Client: The target is an LXG domain-containing protein from Cohnella: MEMVDRGQFIECLYREVGDMLSRAKQTYLTDSETLQKLDMVYGGVETIKHRFPSSEAWWEQAAAGLEEIRIRLVTMSENRLYTS

The starting antibody Fv is: VH: DVQLQESGPSLVKPSQTLSLTCSVTGDPFFSLAWSWIRKFPGNRLEYMGFVSNDGLTHYNPSLKSRISITRDTSKNQYYLDLNSVTTEDTATYYCANQALSYWGQGTLVTVSA VL: DIVLTQSPATLSVTPGNSVSLSCRASQSVSSYLHWYQQKSHESPRLLIKYASILASGIPSRFSGSGSGTDFTLSINSVETEDFGMYFCQQSTRSLLTFGGGTKLEIK

The predicted pose of the binder on its target:
């Protein structure tokens, strides 16, 4: 009961990162090149999730990619607060 | 899999610049940024900063005046420069992906006269 | 900066017994808290991501719990290979920070 299914967790993280990316696109419209690169990686995570939903290897790659996107979005938000 | 390896001098004199290279091999598709971390004698870990593949940097404020992290993405190499070192900068230096799921073996750098 | 305080600094245990290691954050890190093991002469090894998710290849005797500011790493039935340093690390901000570590040693 206390064990979290890796697939269910990654699905939640995927939605959370997707929401963050959507908000960043609304906030940082003038920095579209960086956001396009993040969106491309995000789509790659979705592709792996759909192709290999039960594979043990996909969750580690998906988690790493989502964490990279999340930290980048946090960094952009912090820079805006201190440079604007 | 992604593999990382640090290289550079193991001994640097005070006031000089410590320069290290991180070489990355494997398939880094989901890796967007690369980090440097150091471990001091006494087992304290300090995150130093990152550089993204498109050139965004973020540095630990305690190092901001002395640190530069750069990249050559055509070589998959990432560089740490730490200026004006003192004996307090003696540590084992690691590179890692930004998610900190892949780490190099580490390289001990001693700063000594 | 988000400060992570680990306790105890040193934990002596007889193999076969179970232990819990504490990490307390100076402000909420939600579930963005990760645990690493580092044995002598090795690089840090990811044990647990996001407070409770075991990394690939990590034995099930390791588990993590917590959210917000209070986190626990548990080792059920410690084995001799488990001795070494344990660090927590947070990723809620761009400046990643580590706890001071807990040394797990044989009693």
């Amino acid at each position: 009961m206390e064990m979290v299914d890796r697939g269910q967790f990654i699905e939640c993280l995927y939605r959370e990162v997707g929401d963050m990316l959507s908000r960043a696109k609304q906030t940082y419209l003038t920095d579209s090149e960086t956001l396009q690169k993040l969106d491309m990686v995000y789509g790659g995570v979705e592709t792996i999730k759909h192709r290999f939903p039960s594979s043990e290897a996909w969750w580690e790659q998906a988690a790493a990619g989502l964490e990279e996107i999340r930290i980048r979005l946090v960094t952009m938000s912090e820079n805006r607060l201190y440079t604007s | 899999d992604v593999q990382l390896q640090e290289s550079g001098p193991s001994l640097v004199k005070p006031s000089q610049t410590l320069s290290l290279t991180c070489s990355v091999t494997g398939d880094p598709f989901f890796s967007l940024a690369w980090s440097w971390i150091r471990k001091f004698p006494g087992n304290r870990l300090e995150y130093m900063g990152f550089v993204s593949n498109d050139g965004l940097t973020h540095y630990n404020p305690s190092l901001k005046s002395r640190i530069s992290i750069t990249r050559d993405t055509s070589k998959n190499q990432y560089y740490l420069d730490l200026n004006s070192v003192t004996t307090e900068d003696t540590a084992t230096y690691y590179c890692a992906n930004q998610a900190l799921s892949y780490w190099g073996q580490g390289t001990l750098v001693t700063v000594s006269a | 900066d988000i400060v992570l305080t680990q306790s105890p600094a040193t934990l002596s245990v007889t193999p076969g017994n179970s232990v819990s290691l504490s990490c307390r954050a100076s402000q909420s890190v939600s579930s963005y808290l990760h645990w690493y093991q580092q044995k002598s002469h090795e690089s840090p090894r990811l044990l647990i991501k996001y407070a409770s998710i075991l990394a690939s290849g990590i034995p099930s005797r390791f588990s993590g719990s917590g959210s917000g500011t209070d986190f626990t790493l548990s080792i059920n039935s410690v084995e001799t290979e488990d001795f070494g340093m344990y660090f927590c690390q947070q990723s809620t901000r761009s400046l990643l920070t580590f706890g001071g570590g807990t040394k797990l040693e044989i009693k």

Where is the site?

Consultant: On a mostly helical surface. VH Phe30 and Leu32 cover a hydrophobic patch around target Val41, the heavy loops' backbone hydrogen-bonds to target Glu68, and VL meets target Phe9, Glu67, Arg70 and Glu78. All structures and outcomes here are computed predictions, not measurements. Numbering is sequential along each chain; residues without VH or VL are the target's.

Client: Which is predicted to bind more tightly, the starting template or a candidate with VH Phe30Ile and Phe50Asp, plus VL Ser52Ala and Ser91Lys?

Consultant: The template. In CDR-H1, VH Phe30 spans Gly44, Val45, Ile48, Gln61 and Gly65, whereas the smaller isoleucine reaches only Val41. New salt bridges, VH Asp50 to Arg72 and VL Lys91 to Glu78, apparently cannot compensate.

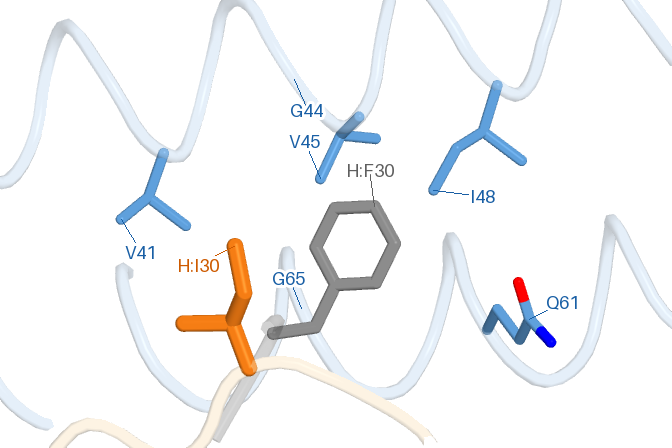
VH Phe30Ile near Val41, Val45 and Ile48, with old side chains gray, new ones orange and target residues blue. In every panel, a dashed line is a polar contact in that particular model; some don't hold up in repeat predictions, and the text doesn't count them.

Client: Would VH Ser31Asp, Leu32Tyr and Ala33Phe with VL Ser94Val make predicted binding worse or better?

Consultant: Far worse, with no reliable pose to inspect. VH Leu32 and Ala33 normally hydrogen-bond to Glu68 through their backbone, and two aromatic rings might crowd that approach.

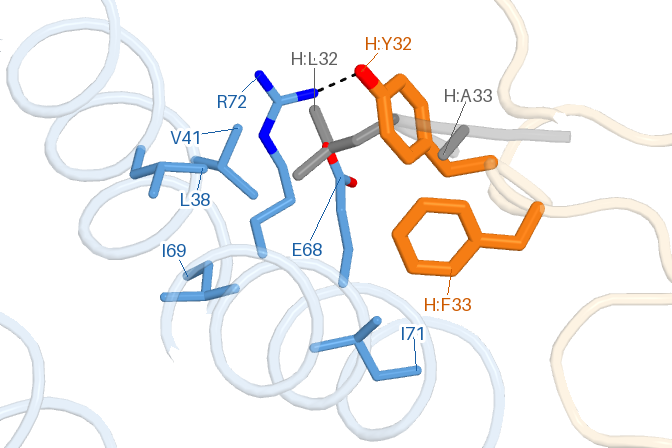
VH Leu32Tyr and Ala33Phe near Val41, Glu68 and Ile69.

Client: Does a candidate with VH Pro28Leu, Ala33Leu and Phe50Tyr, plus VL Ser56Val, lose or gain affinity?

Consultant: It gains predicted affinity and becomes the template. VH Leu33 keeps its backbone bond and adds packing against Glu68 and Arg72, while VH Tyr50 hydrogen-bonds to Thr75. In CDR-L2, VL Val56 trades a backbone bond to Glu60 for packing on Glu56 and Trp59. Extra buried surface plausibly helps, though no substitution is isolated.

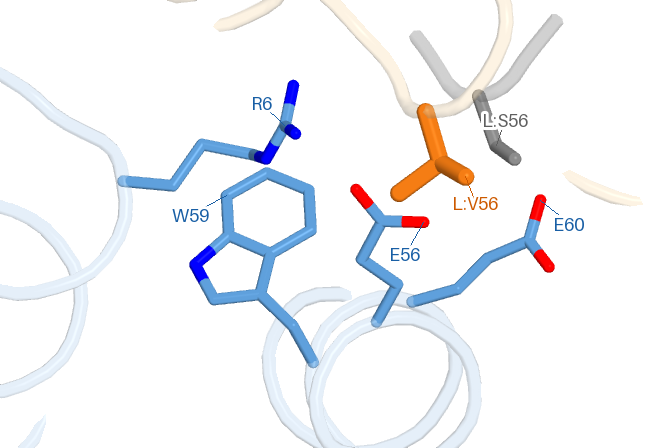
VL Ser56Val near Glu56, Trp59 and Glu60.

Client: Are VH Tyr50Phe and Ala99Phe with VL Ser94Thr neutral for binding?

Consultant: No, they are predicted to be strongly detrimental. VH Phe50 loses the Thr75 hydrogen bond, but VL Thr94 makes one. In CDR-H3, VH Phe99 touches Ala64 and Glu67, as alanine does. The contacts leave so large a drop unexplained.

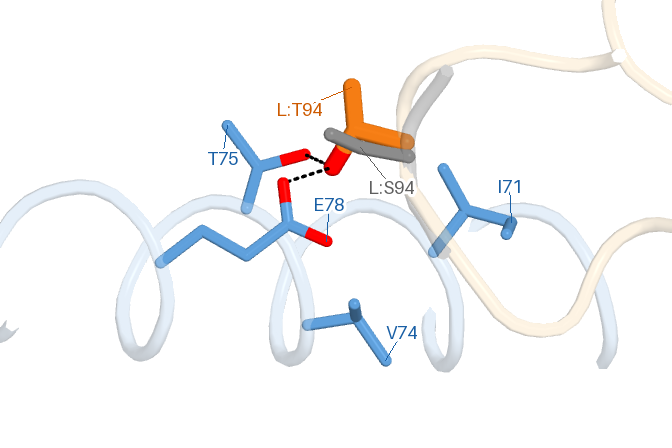
VL Ser94Thr near Thr75 and Glu78.

Client: How does binding shift, if at all, with VH Tyr102Lys and VL Tyr50Met, Thr92Lys and Ser94Lys?

Consultant: Sharply downward, as modelled. VL Tyr50 packs against Phe9, Leu13 and Glu67 and hydrogen-bonds to Glu67; methionine, lacking ring and hydroxyl, retains only Phe9. VH Lys102 leaves Glu60, and VL Lys94 swaps serine's side-chain bond to Glu78 for one to Asn79.

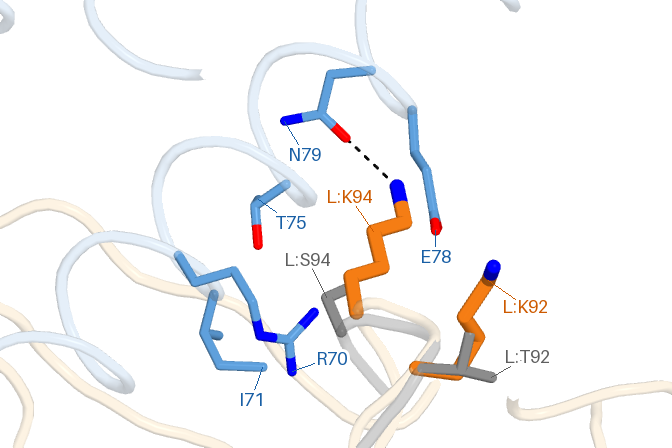
VL Ser94Lys and Thr92Lys near Arg70, Glu78 and Asn79.

Client: Describe the change in predicted affinity from VH Leu33Arg and His58Lys with VL Ser91Gln.

Consultant: It falls steeply, despite salt bridges from VH Arg33 to Glu68 and VH Lys58 to Glu78. The arginine also sits near Arg72, probably repelling it. In CDR-L3, VL Gln91 loses serine's side-chain bonds to Glu67 and Arg70.

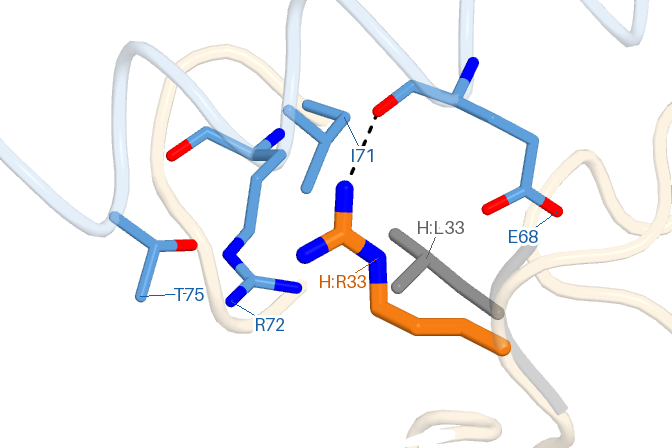
VH Leu33Arg near Glu68 and Arg72.

Client: Compare the template with a candidate carrying VH Ser31Gly, Tyr50Phe and Leu56Tyr. Which binds more tightly?

Consultant: The candidate is predicted to, and becomes the template. In CDR-H2, VH Leu56 only grazes the target, whereas the longer tyrosine lies against Arg72 and Thr75 and hydrogen-bonds to Asn79, a plausible source of the gain. VH Gly31 still just brushes Glu68, and the hydroxyl at VH 50 appears dispensable here.

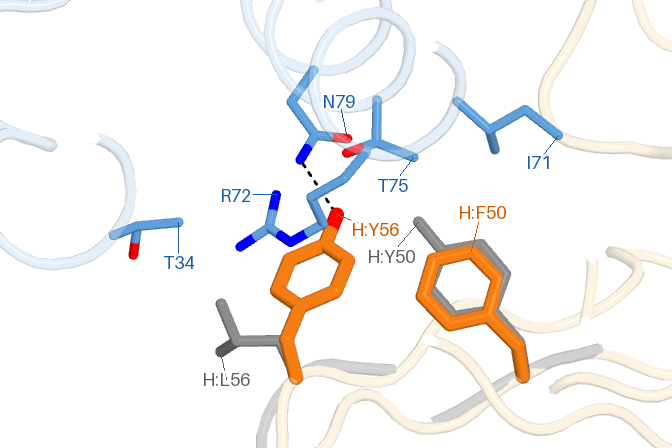
VH Tyr50Phe and Leu56Tyr near Arg72, Thr75 and Asn79.

Client: Would VH Phe50Gly, Asp54Asn and Asn97Arg with VL Ile53Leu weaken or strengthen binding?

Consultant: Weaken it greatly, the prediction says. VH Gly50 has no side chain to cover Thr75, neutral VH Asn54 gives up a salt bridge to Lys37, and VH Arg97 loses a hydrogen bond to Glu68. VL Leu53, branched differently from isoleucine, keeps Phe9 but misses Val4 and Trp59.

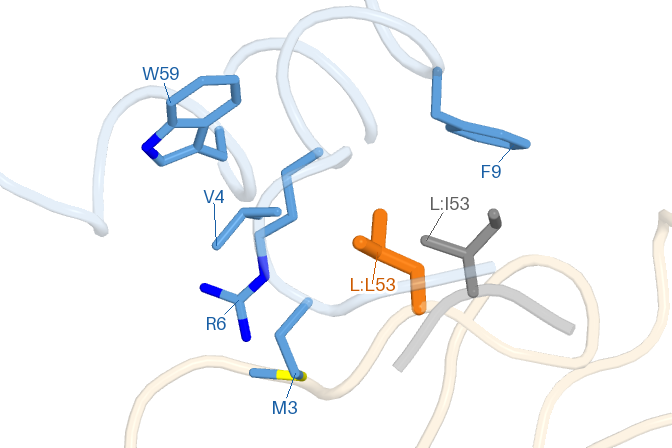
VL Ile53Leu near Val4, Phe9 and Trp59.

Client: Is affinity lost or gained with VH Asp27Ser, Leu32Phe and Leu33Val?

Consultant: Much predicted affinity is lost. VH Phe32 no longer packs against Val41, Glu68 and Ile69, and the shorter VH Val33 misses Ile71 and Arg72. Both keep their backbone bonds to Glu68, suggesting that side-chain fit matters too. VH Ser27 lets go of Gln61.

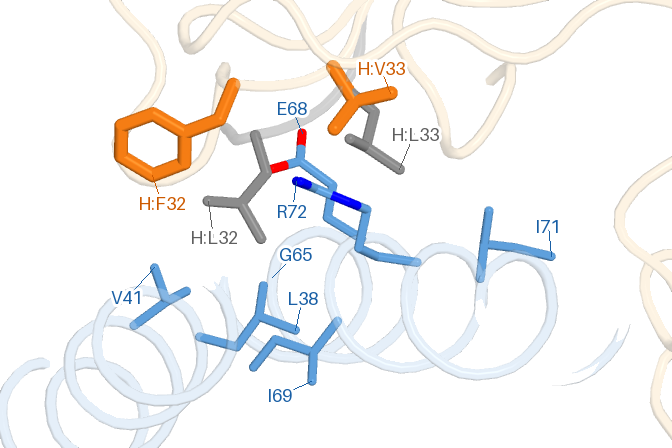
VH Leu32Phe and Leu33Val near Val41, Glu68, Ile69 and Arg72.

Client: Is the combination of VL Ser30Asn, Val56Ser, Ser94Val and Leu96Phe neutral?

Consultant: No, it is expected to hurt badly. VL Val94 and Phe96 add packing around Thr75 and Ile71, but valine cannot make serine's side-chain bond to Glu78. VL Ser56 hydrogen-bonds to Glu56 while surrendering packing on Arg6, Glu56, Trp59 and Glu60.

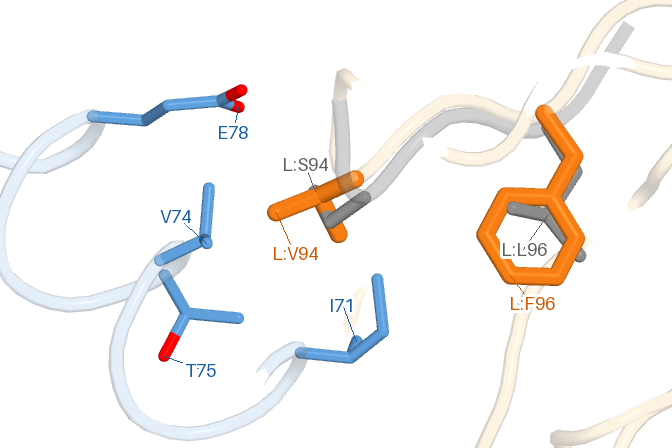
VL Ser94Val and Leu96Phe near Ile71, Thr75 and Glu78.

Client: Which way does binding move with VH Phe50Leu and Asp54Gly, plus VL Ser94Gln?

Consultant: Far downward in the prediction. The two VH positions lose Thr75 and Lys37 respectively. VL Gln94 rests on Ile71 and forfeits both hydrogen bonds to Glu78, which a short side chain may position better.

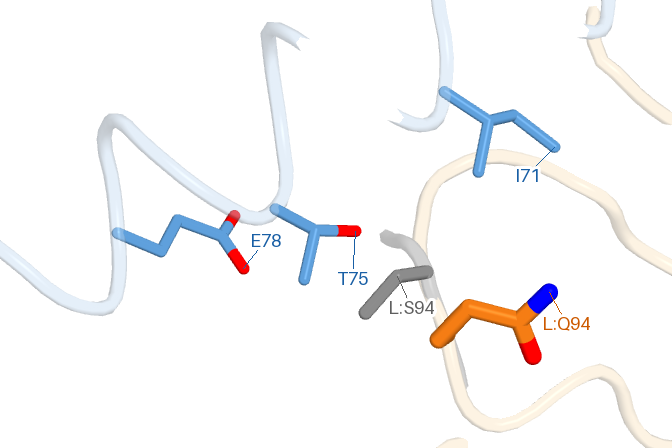
VL Ser94Gln near Ile71 and Glu78.

Client: What happens to predicted affinity with VH Leu28Phe and Phe29Tyr, plus VL Leu54Phe and Leu96Lys?

Consultant: It falls, without a clear explanation. The new aromatics keep their predecessors' contacts, including those of VH 29 with Ile48 and Phe52. VL Lys96 may bring a poorly paired charge beside Ile71, and some packing elsewhere slips.

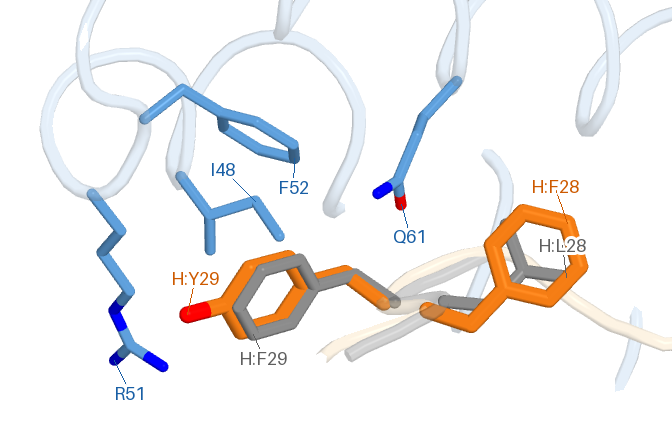
VH Phe29Tyr and Leu28Phe near Ile48, Phe52 and Gln61.

Client: Which binds more tightly, the template or a candidate with VH Leu28Ile and Tyr102Lys, plus VL Tyr32Glu and Ser91Asp?

Consultant: The template, by a wide predicted margin; the candidate's placement is uncertain. VL Tyr32 and Ser91 normally hydrogen-bond to Glu16 and Glu67 respectively. Carboxylates there could repel those glutamates, even with Arg70 nearby.

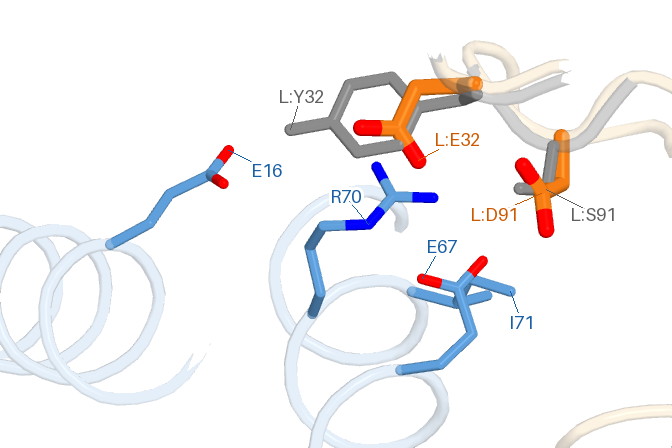
VL Ser91Asp and Tyr32Glu, laid onto the template's pose, near Glu16, Glu67 and Arg70.

Client: Would binding be worse or better with VH Tyr56Val and Ala99Leu, plus VL Ile53Leu and Ser91Gly?

Consultant: Far worse, as computed. VH Val56 cannot reach Thr75 or Asn79, and VH Leu99 loses its backbone bond to Glu68. VL Leu53 again misses Val4 and Trp59, while VL Gly91 retains only the backbone bond to Arg70.

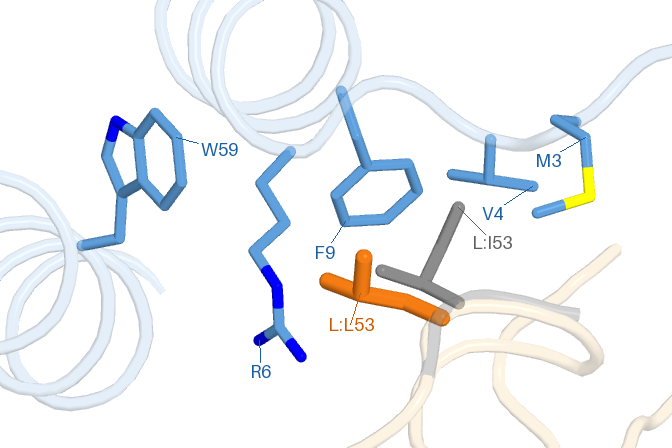
VL Ile53Leu beside Val4, Phe9 and Trp59.

Client: Does VH Tyr102Lys with VL Tyr32Phe, His34Gly and Arg93Lys lose or gain affinity?

Consultant: It loses predicted affinity. In CDR-L1, VL Phe32 still lies against Arg70 but lacks the hydroxyl that bonds to Glu16, a possible cause. The other substituted positions make only glancing contacts in the template.

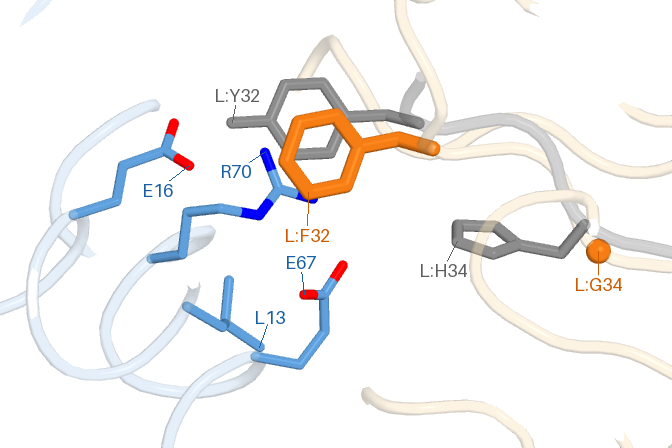
VL Tyr32Phe and His34Gly near Glu16, Glu67 and Arg70.

Client: Are VH Tyr56Arg and VL Tyr50Lys, Leu54Val and Arg93Tyr neutral together?

Consultant: No, predicted binding suffers greatly, and no dependable pose emerges. VH Arg56 would put positive charge beside Arg72, and VL Lys50 would replace the ring covering Phe9 and Leu13. Either might contribute.

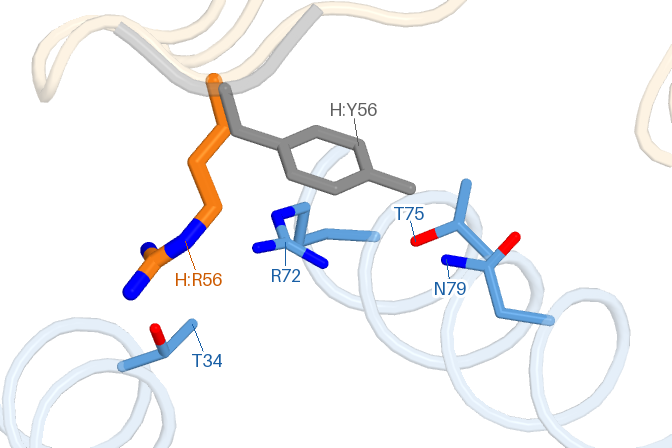
VH Tyr56Arg, laid onto the template's pose, near Arg72, Thr75 and Asn79.

Client: Which design is best overall?

Consultant: The current template, with a confidently modelled interface and far better predicted binding than the start. It carries VH Pro28Leu, Ser31Gly, Ala33Leu and Leu56Tyr, plus VL Ser56Val: VH: DVQLQESGPSLVKPSQTLSLTCSVTGDLFFGLLWSWIRKFPGNRLEYMGFVSNDGYTHYNPSLKSRISITRDTSKNQYYLDLNSVTTEDTATYYCANQALSYWGQGTLVTVSA VL: DIVLTQSPATLSVTPGNSVSLSCRASQSVSSYLHWYQQKSHESPRLLIKYASILAVGIPSRFSGSGSGTDFTLSINSVETEDFGMYFCQQSTRSLLTFGGGTKLEIK

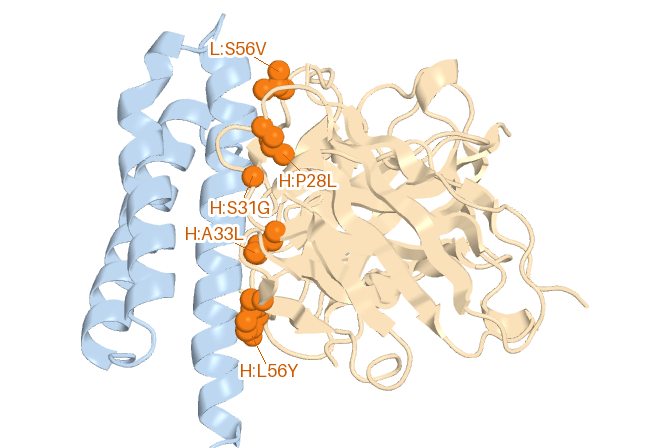
The final complex, target pale blue and binder pale orange, with side chains differing from the start as orange spheres.

Client: What does this target want from a binder?

Consultant: Substitutions come in groups, so individual preferences are inferences. The predictions favor phenylalanines at VH 29 and 30 over Ile48 and Phe52, leucines at VH 32 and 33, and compact VH Ala99, preserving backbone bonds to Glu68. Around Thr75 they favor an aromatic at VH 50 and tyrosine at VH 56, with VH Asp54 reaching Lys37.

In VL, they favor tyrosines at 32 and 50 for packing and bonds to Glu16 and Glu67, branched hydrophobics Ile53 and Val56 against Trp59, and small serines at 91 and 94 bonding to Glu67, Arg70 and Glu78.

They argue against positive charge beside Arg72, acids facing Glu16 or Glu67, bulk at VH 32 or 99, and trading fitted packing or hydrogen bonds for new salt bridges.